Side-chain choices for a minibinder against a bacterial type I secretion domain protein

How should a binder cover a patch where hydrophobic side chains lie among asparagines, threonines and charged groups? Burying hydrocarbon is generally favorable, but a polar group shut away from water needs a new partner. This is the problem posed by a helical surface and its flanking loops on the target, a bacterial type I secretion C-terminal target domain-containing protein.

Target sequence: DRLYSSVFKIGVAAGSTTPSNYLDANSTPIVGAYGTLTVNLDGTYSYQANGKIADLGKDDVFTYKIETLDGTVNTQTLTIKVDADNVLIGTPDAGTTGNDIAVSQSANEVFTLGDGADLLIYNVLNGSSPTGGNGTDQWLDFNMSEGDKIDVSSLLSGATTDNINNYLSVSISGNQVTLLVDRDGSSGGISTPTALLTLTNEDHATNPITRLVALLNNNSIIY

Starting sequence of the 91-residue minibinder: MDGELDGWEYLSRVNIENLTVPLLYLAIDATRDELEEARREGRSERRIREIEEMLERLERIFLRKYEERRGEVEFSPEVVEMYREVERKYR

Predicted complex (target, then binder):
Amino acid sequence: DRLYSSVFKIGVAAGSTTPSNYLDANSTPIVGAYGTLTVNLDGTYSYQANGKIADLGKDDVFTYKIETLDGTVNTQTLTIKVDADNVLIGTPDAGTTGNDIAVSQSANEVFTLGDGADLLIYNVLNGSSPTGGNGTDQWLDFNMSEGDKIDVSSLLSGATTDNINNYLSVSISGNQVTLLVDRDGSSGGISTPTALLTLTNEDHATNPITRLVALLNNNSIIY
Amino acid sequence: MDGELDGWEYLSRVNIENLTVPLLYLAIDATRDELEEARREGRSERRIREIEEMLERLERIFLRKYEERRGEVEFSPEVVEMYREVERKYR
């Protein structure tokens, strides 16, 4: 007995090159420029980015071909944008109502990221600079309840959940909360707490120590 | 309204059992300052007792969590010093 099953073949390659072979495993990982595409023979797929900040907002392109049972071949591209609704670098355009990622540069930047769970990343890593060379920035519409986050993990050497009180502090002036960093966490070291970022929409800021507890306990600061 | 009261309101709302040792250290330090300020300002006896009760809760949780992590973690000198003070207090 012959089964008349509709059997399609699928081949996938990274980039713009037409794949020369068809996949034979039920699930096949294909390494792209910025992540890995996993393709299943049922036509579903998933994508995992490499997790590099420099890749945010880039397009990862894959070329696939499908052969139907009658031997007809079709070739198409799949383009995957490395995850974020919007990636803003340096002094950005205004953010969106979606989840945006802003990456600090060497200037003193002013960020307005809009609604959504937004992420500000500190990625300039000059080892002798108290701020890494990121300058001193402002985030005008930071909102803890929307899930906004500040990633200082690249700036802080040796910070853990058990010693973070040596690396971070805040100061408060009017409706402004300023995050200060001590990159080496030492009271007798070569750095002192230095202003990194001012959050300017903090109308009900209170005791600096309690405000830091709130930011850390809400996981608003990635370290 | 005093900004200090807003900070106290935060501690009253969170589940303080979930705070980590460094966050408990910071919360205790802030609560000690609040207590001293409340006494200097002549706040009501009820208010002072509320702050004292929160401080004791924080300190007892701090002791327990510090002991749970002892030997696994090197805490900052400030945290170690507070542990020694608080441990003597509740010995």
């Amino acid at each position: 007995d012959r089964l008349y099953s509709s059997v399609f073949k699928i081949g996938v390659a990274a980039g713009s090159t037409t794949p020369s072979n068809y996949l034979d495993a039920n699930s096949t990982p294909i390494v792209g420029a910025y992540g890995t595409l996993t393709v299943n023979l049922d036509g579903t797929y998933s994508y995992q980015a490499n997790g590099k900040i420099a890749d945010l907002g880039k397009d990862d392109v894959f070329t696939y071909k499908i052969e139907t049972l009658d031997g007809t071949v079709n070739t198409q591209t799949l383009t995957i944008k490395v995850d974020a609704d919007n990636v803003l670098i340096g002094t950005p355009d205004a953010g969106t109502t979606g989840n945006d990622i802003a990456v600090s540069q060497s200037a003193n930047e002013v960020f307005t990221l809009g609604d959504g769970a937004d992420l500000l990343i500190y990625n300039v890593l000059n080892g002798s600079s108290p701020t890494g060379g990121n300058g001193t920035d402002q985030w005008l519409d930071f909102n803890m309840s929307e899930g906004d986050k500040i990633d200082v993990s690249s700036l802080l050497s040796g910070a853990t959940t058990d010693n973070i009180n040596n690396y971070l502090s805040v100061s408060i002036s009017g409706n402004q909360v300023t995050l200060l960093v001590d990159r080496d966490g030492s009271s007798g070291g070569i750095s002192t707490p230095t202003a990194l970022l001012t959050l300017t929409n903090e109308d009900h800021a209170t005791n600096p120590i309690t405000r830091l507890v709130a930011l850390l306990n809400n996981n608003s600061i990635i370290y | 309204m005093d900004g200090e009261l807003d900070g106290w309101e935060y501690l009253s709302r969170v589940n303080i059992e979930n705070l980590t040792v460094p966050l408990l250290y910071l919360a205790i330090d802030a609560t000690r300052d609040e207590l001293e300020e409340a006494r200097r300002e002549g706040r009501s006896e009820r208010r002072i007792r509320e702050i004292e009760e929160m401080l004791e809760r924080l300190e007892r949780i701090f002791l327990r969590k510090y002991e749970e992590r002892r030997g696994e973690v090197e805490f900052s000198p400030e945290v170690v010093e507070m542990y020694r003070e608080v441990e003597r207090k509740y010995r």

All structures and outcomes here are computed predictions, untested by experiment.

At the start, the binder's second helix lies against target Asn165, Ile209, Val213, Leu216 and Asn217. Its first helix contributes Tyr10, and Arg69 on its third forms a salt bridge with target Asp162. Each variant is made from the best design so far and compared with it.

1. As a result of replacing aspartate 6 with asparagine, tyrosine 10 with phenylalanine and leucine 26 with phenylalanine, much predicted affinity is lost. Beforehand, binder Asp6 rests on target Thr206, Tyr10 hydrogen-bonds to target Asn217, and Leu26 fits against target Asn165, Ile209 and Val213. The variant has no reliable placement. The missing hydroxyl or the bulkier ring at 26 could be responsible, but the effects cannot be separated.

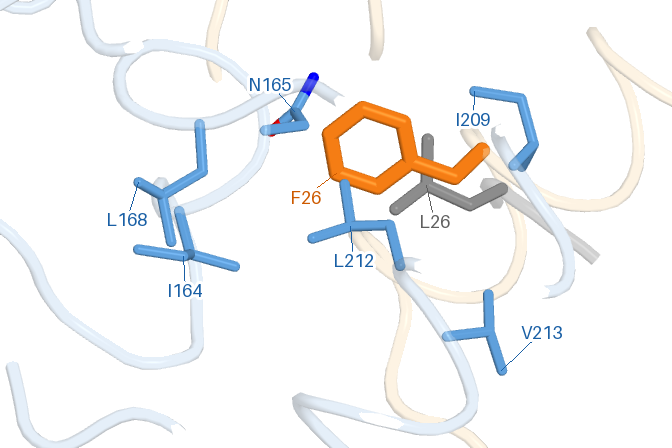
Leucine 26 to phenylalanine, with the old side chain gray, the new one orange, and target residues including Asn165, Ile209 and Val213 blue. Each close-up shows one of several predicted models, with close polar atoms joined by dashes; the text follows the consensus of the predictions, so the two can differ.

2. After the change of valine 14 to methionine, the binder is predicted to hold the target far more tightly. Valine, in the loop after the first helix, only grazes target Asn217, whereas methionine lies against target Val213 and Ala214. Its longer, flexible chain plausibly reaches hydrophobic surface that valine cannot. Binder Tyr10 also trades its hydrogen bond with target Asn217 for one with Asp203 and meets Arg211. Met14 is carried forward.

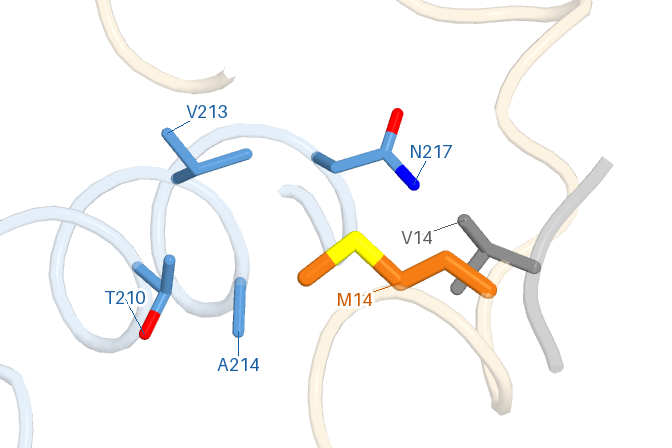
Valine 14 to methionine, beside target Thr210, Val213, Ala214 and Asn217.

3. For this binder, changing glutamate 4 to threonine, leucine 5 to threonine and leucine 23 to glycine greatly hinders modelled binding. In the best design so far, Glu4 touches target Thr206, the Leu5 backbone hydrogen-bonds to that residue, and Leu23 covers target Val213, Leu216 and Asn217. No dependable arrangement emerges for the variant. Glycine removes a packing side chain and may loosen the second helix, while the threonines could reshape the binder's opening loop.

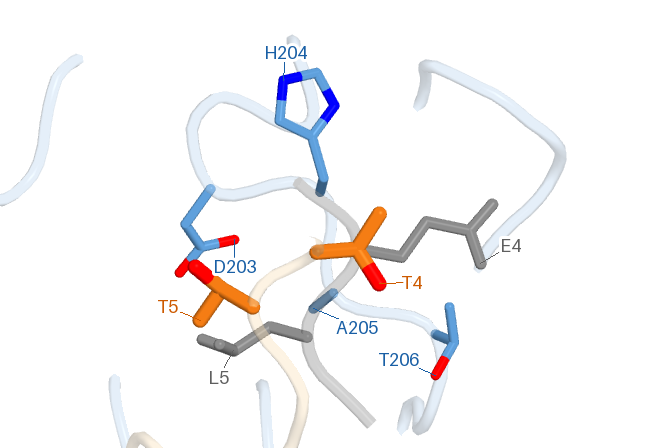
Leucine 5 to threonine and glutamate 4 to threonine, laid onto the earlier design's pose near target His204 and Thr206.

4. Calculations indicate that changing aspartate 29 to leucine, alanine 30 to leucine and glutamate 34 to asparagine strongly disfavors complex formation. All three sit on the second helix, where Ala30 presses on target Ile209, while Asp29 and Glu34 only brush target Ile209 and Asn207 respectively. Crowding at 30 is a reasonable suspicion, although that replacement is not isolated and the variant's position is uncertain.

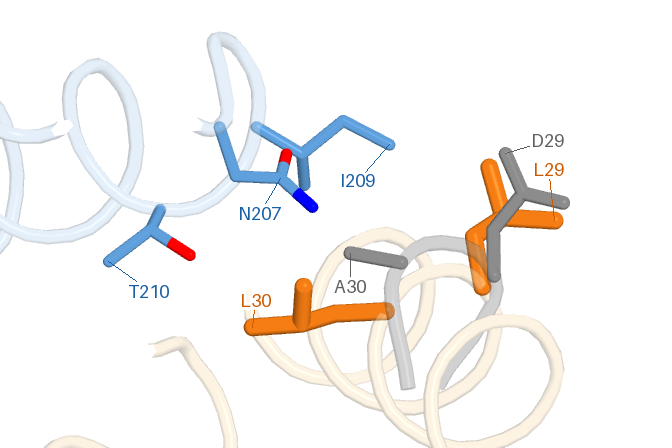
Alanine 30 to leucine and aspartate 29 to leucine, with target Asn207, Ile209 and Thr210.

5. As a result of changing glycine 3 to serine, leucine 5 to threonine and leucine 23 to glycine, computed affinity falls sharply. Binder Gly3 has no lasting target contact to lose, and the new interface cannot be read with confidence. The other two replacements also appear in variant 3, which casts suspicion on them without telling them apart.

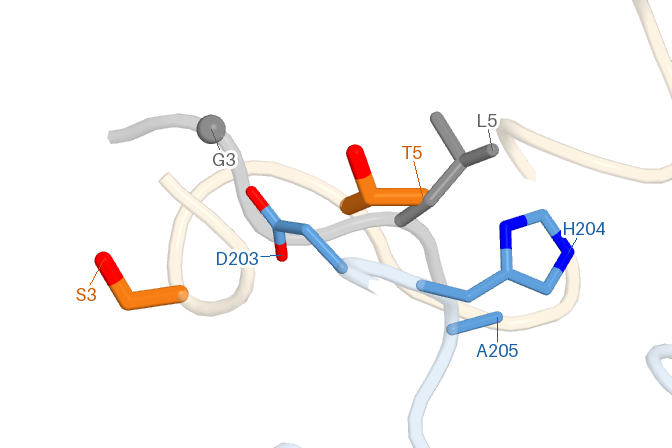
Leucine 5 to threonine and glycine 3 to serine, near target Asp203, His204 and Ala205.

6. After the changes of aspartate 6 to glutamate, aspartate 29 to arginine and aspartate 33 to methionine, the binder is expected to hold on more tightly. Position 6 gives up its faint contact with target Thr206, and Arg29 and Met33 only skim target Ile209. Elsewhere, binder Glu34 settles against target Asn207, and Met14 shifts from target Val213 and Ala214 to Asn217. These contacts do not clearly explain the gain, though shedding negative charge may suit an acidic target. All three replacements are kept.

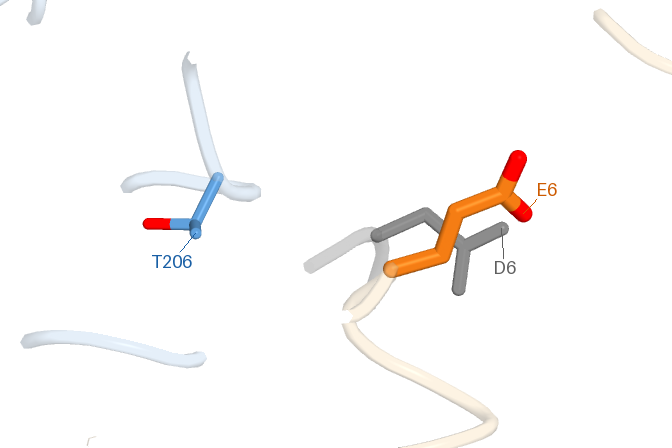
Aspartate 6 to glutamate, near target Thr206.

7. For this binder, changing leucine 23 to glycine alone hinders predicted binding. Leucine's contacts with target Val213, Leu216 and Asn217 shrink to a light touch on Val213. Binder Leu26 picks up target Leu212, but this apparently does not make up for the surface left uncovered. Leu23 stays.

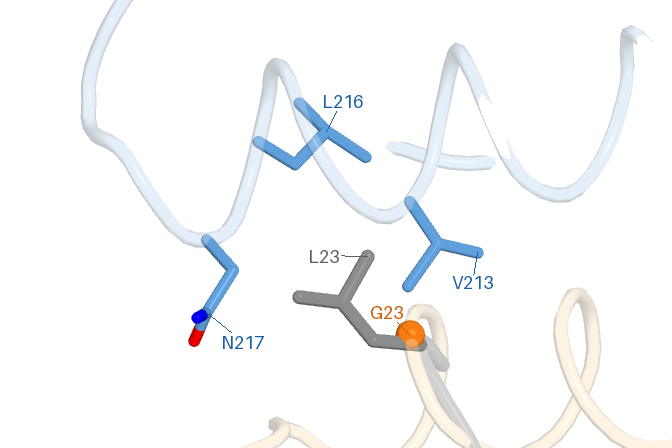
Leucine 23 to glycine, facing target Val213, Leu216 and Asn217.

8. Calculations indicate that changing glycine 7 to histidine, leucine 19 to tyrosine and leucine 26 to isoleucine weighs heavily against the complex. Beforehand, Gly7 on the first helix lies just within reach of target Asn207 and Thr210, loop residue Leu19 meets target Val213 and Asn217, and Leu26 meets target Ile209 and Val213. Added bulk or altered branching could spoil this fit, but there is no trustworthy structure to show which.

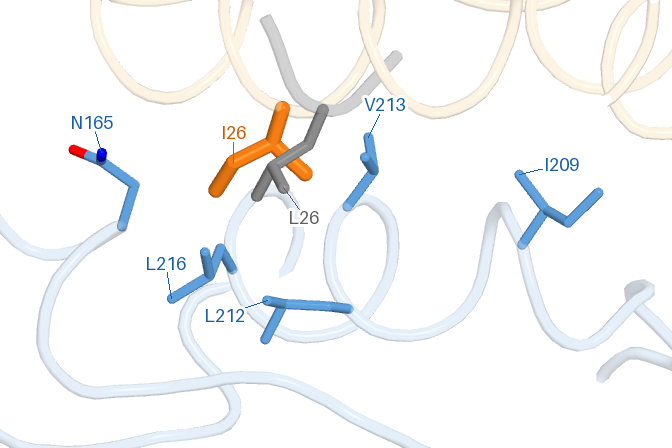
Leucine 26 to isoleucine, among target Asn165, Ile209, Leu212 and Val213.

9. As a result of changing leucine 23 to phenylalanine, a great deal of predicted affinity is lost. The ring still meets target Leu216 and Asn217 but loses Val213. Both side chains are hydrophobic, so shape is the likely issue. Taken with the glycine result, this suggests a space that needs filling and suits leucine better than a broad, flat ring.

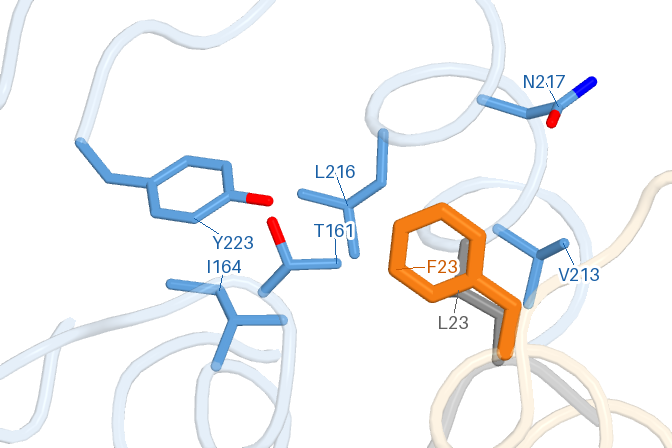
Leucine 23 to phenylalanine, with target residues including Val213, Leu216 and Asn217.

10. After the changes of glutamate 4 to histidine, leucine 23 to tryptophan and serine 76 to histidine, the binder's modelled hold is far looser. In the best design so far, loop residues Glu4 and Ser76 respectively touch target His204 and hydrogen-bond to target Asn165. The variant finds no convincing position. An oversized ring at 23 would agree with variant 9, though either histidine may contribute.

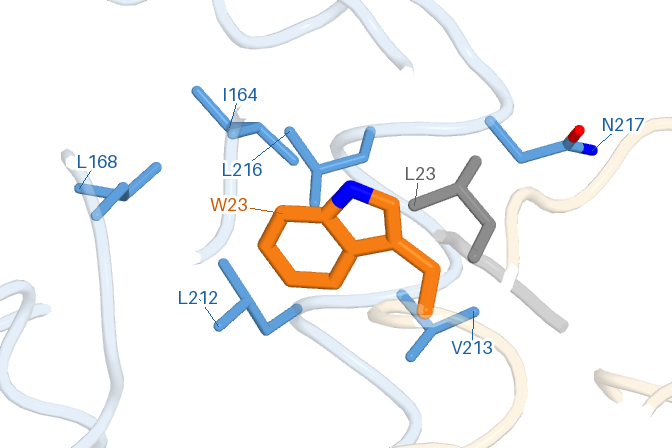
Leucine 23 to tryptophan, near target Leu212, Val213, Leu216 and Asn217.

11. For this binder, changing glutamate 78 to tyrosine is predicted to be roughly binding-neutral. Either side chain, projecting from the fourth helix, makes only glancing contact with target Ser187. The position is probably too peripheral for this swap to matter, and Glu78 is retained.

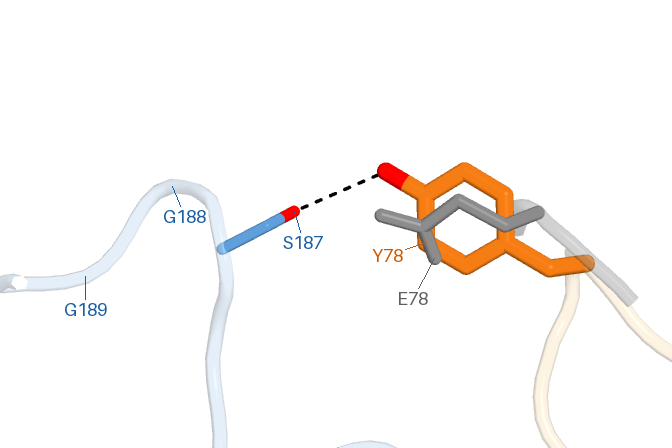
Glutamate 78 to tyrosine, beside target Ser187, Gly188 and Gly189.

12. Calculations indicate that changing leucine 26 to lysine strongly disfavors association. Leucine sits against target Ile209 and Val213, and with lysine the binder cannot be placed reliably. A likely reason is that lysine's charged tip would have to shed water beside hydrocarbon groups that offer nothing in return.

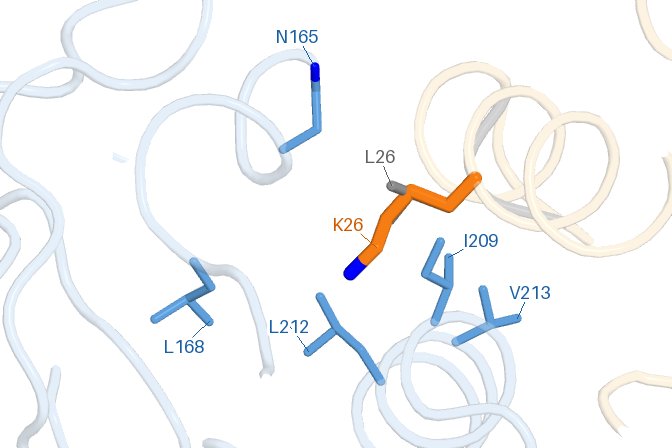
Leucine 26 to lysine, laid onto the earlier design's pose among target Ile209, Leu212 and Val213.

13. As a result of changing alanine 30 to arginine, computed affinity drops steeply. Alanine touches target Ile209 while its backbone hydrogen-bonds to target Asn207, so the second helix passes very close here. The variant's contacts are uncertain, but there is probably too little room for arginine.

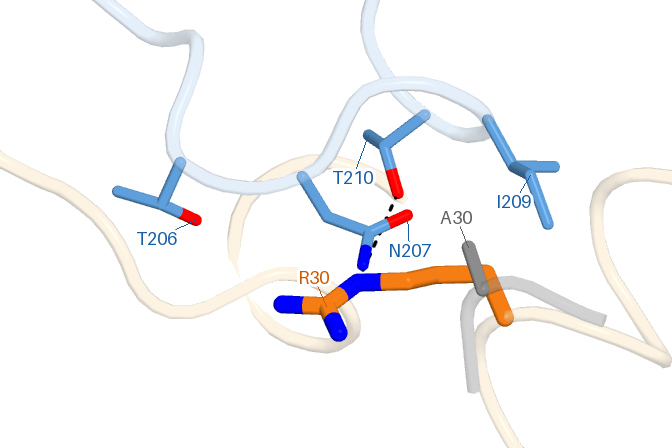
Alanine 30 to arginine, with target Thr206, Asn207, Ile209 and Thr210.

14. After the changes of tyrosine 10 to arginine, alanine 30 to isoleucine and valine 73 to arginine, the binder is predicted to hold on much more loosely. Beforehand, Tyr10 rests on target Thr210 and Ala214, Ala30 on target Ile209, and loop residue Val73 on target Asp162. Arg73 might in principle pair with that aspartate, but no credible complex appears. Bulk at 30 is again one suspect among several.

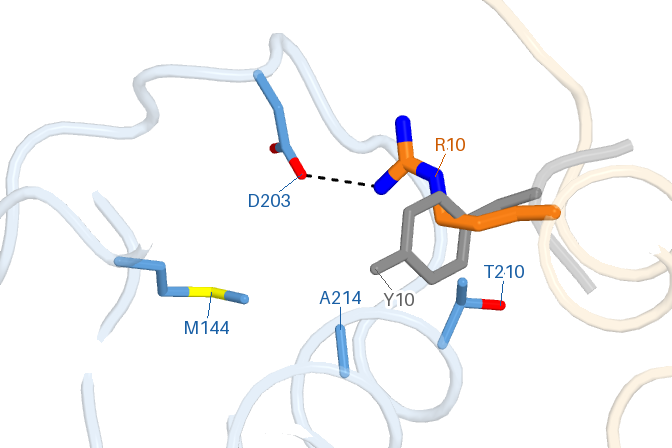
Tyrosine 10 to arginine, near target Asp203, Thr210 and Ala214.

15. For this binder, changing alanine 30 to glutamate severely hinders modelled binding. Glutamate touches target Asn207 and Ile209 and hydrogen-bonds to Asn207, but the former backbone hydrogen bond disappears, as does binder Glu34's contact with Asn207. Since both charges fare badly at 30, size or the cost of burying any charge seems a better explanation than its sign.

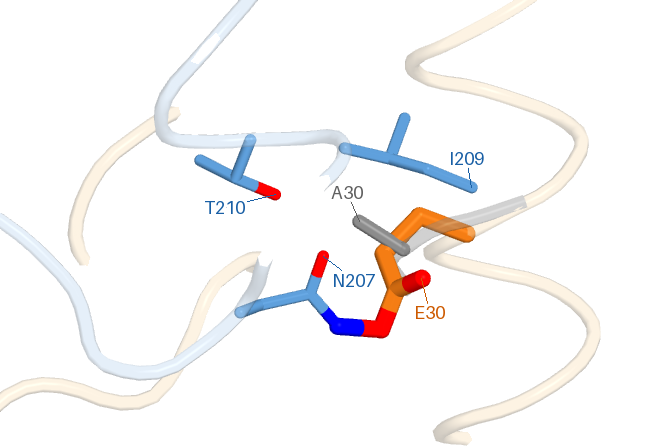
Alanine 30 to glutamate, beside target Asn207, Ile209 and Thr210.

16. Calculations indicate that changing tyrosine 10 to glutamate favors complex formation. Tyrosine simply leans on target Thr210 and Ala214. Glutamate keeps the Ala214 contact, forms a salt bridge with target Arg211, and hydrogen-bonds to Thr210 and the Arg211 backbone. These partners apparently outweigh the nearby negative charge of target Asp203. Binder Met14 regains target Val213 and Ala214, while binder Pro22 and Leu23 lose target Asn165 and Val213 respectively. Glu10 is carried forward.

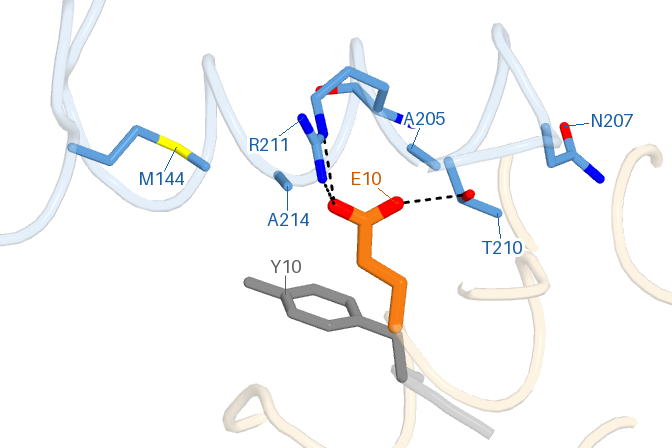
Tyrosine 10 to glutamate, with target residues including Thr210, Arg211 and Ala214.

17. As a result of changing glutamate 6 to glutamine, glutamate 10 to arginine and asparagine 15 to threonine, predicted affinity is greatly reduced. Loop positions 6 and 15 have little target contact before or after. Arg10 forms a salt bridge with target Asp203 but sits near the like charge of Arg211, and the binder's Leu5 backbone loses its hydrogen bonds to target His204 and Thr206. The charge reversal is a plausible cause, although it is not tested alone.

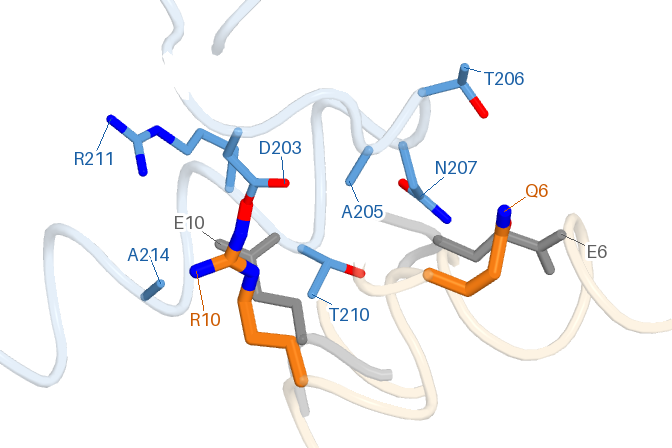
Glutamate 10 to arginine and glutamate 6 to glutamine, near target Asp203, Thr206, Thr210 and Arg211.

The best design overall is variant 16, which differs from the start by Glu6, Glu10, Met14, Arg29 and Met33. It is predicted to bind far better than the starting design, and its interface is modelled with confidence.

Final sequence: MDGELEGWEELSRMNIENLTVPLLYLAIRATRMELEEARREGRSERRIREIEEMLERLERIFLRKYEERRGEVEFSPEVVEMYREVERKYR

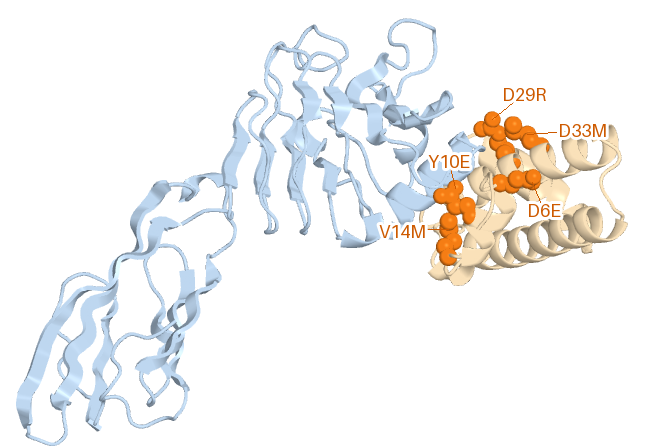
The final complex, with the target pale blue, the binder pale orange, and side chains that differ from the start as orange spheres.

The predictions favor a binder that covers target Ile209, Val213, Ala214 and Leu216 with nonaromatic hydrophobic side chains: methionine at 14, leucines at 19, 23 and 26, and a small alanine at 30. Around this core they favor matched polar partners, notably glutamate at 10 for target Thr210 and Arg211. The modelled rim also pairs the binder's Leu5 backbone with target His204 and Thr206, Glu34 with target Asn207, and Arg69 with target Asp162. Binder Glu6, Arg29 and Met33 are supported only as a group. The predictions argue against glycine or an aromatic ring at 23, lysine at 26, long charged side chains at 30 and, less certainly, a positive charge at 10.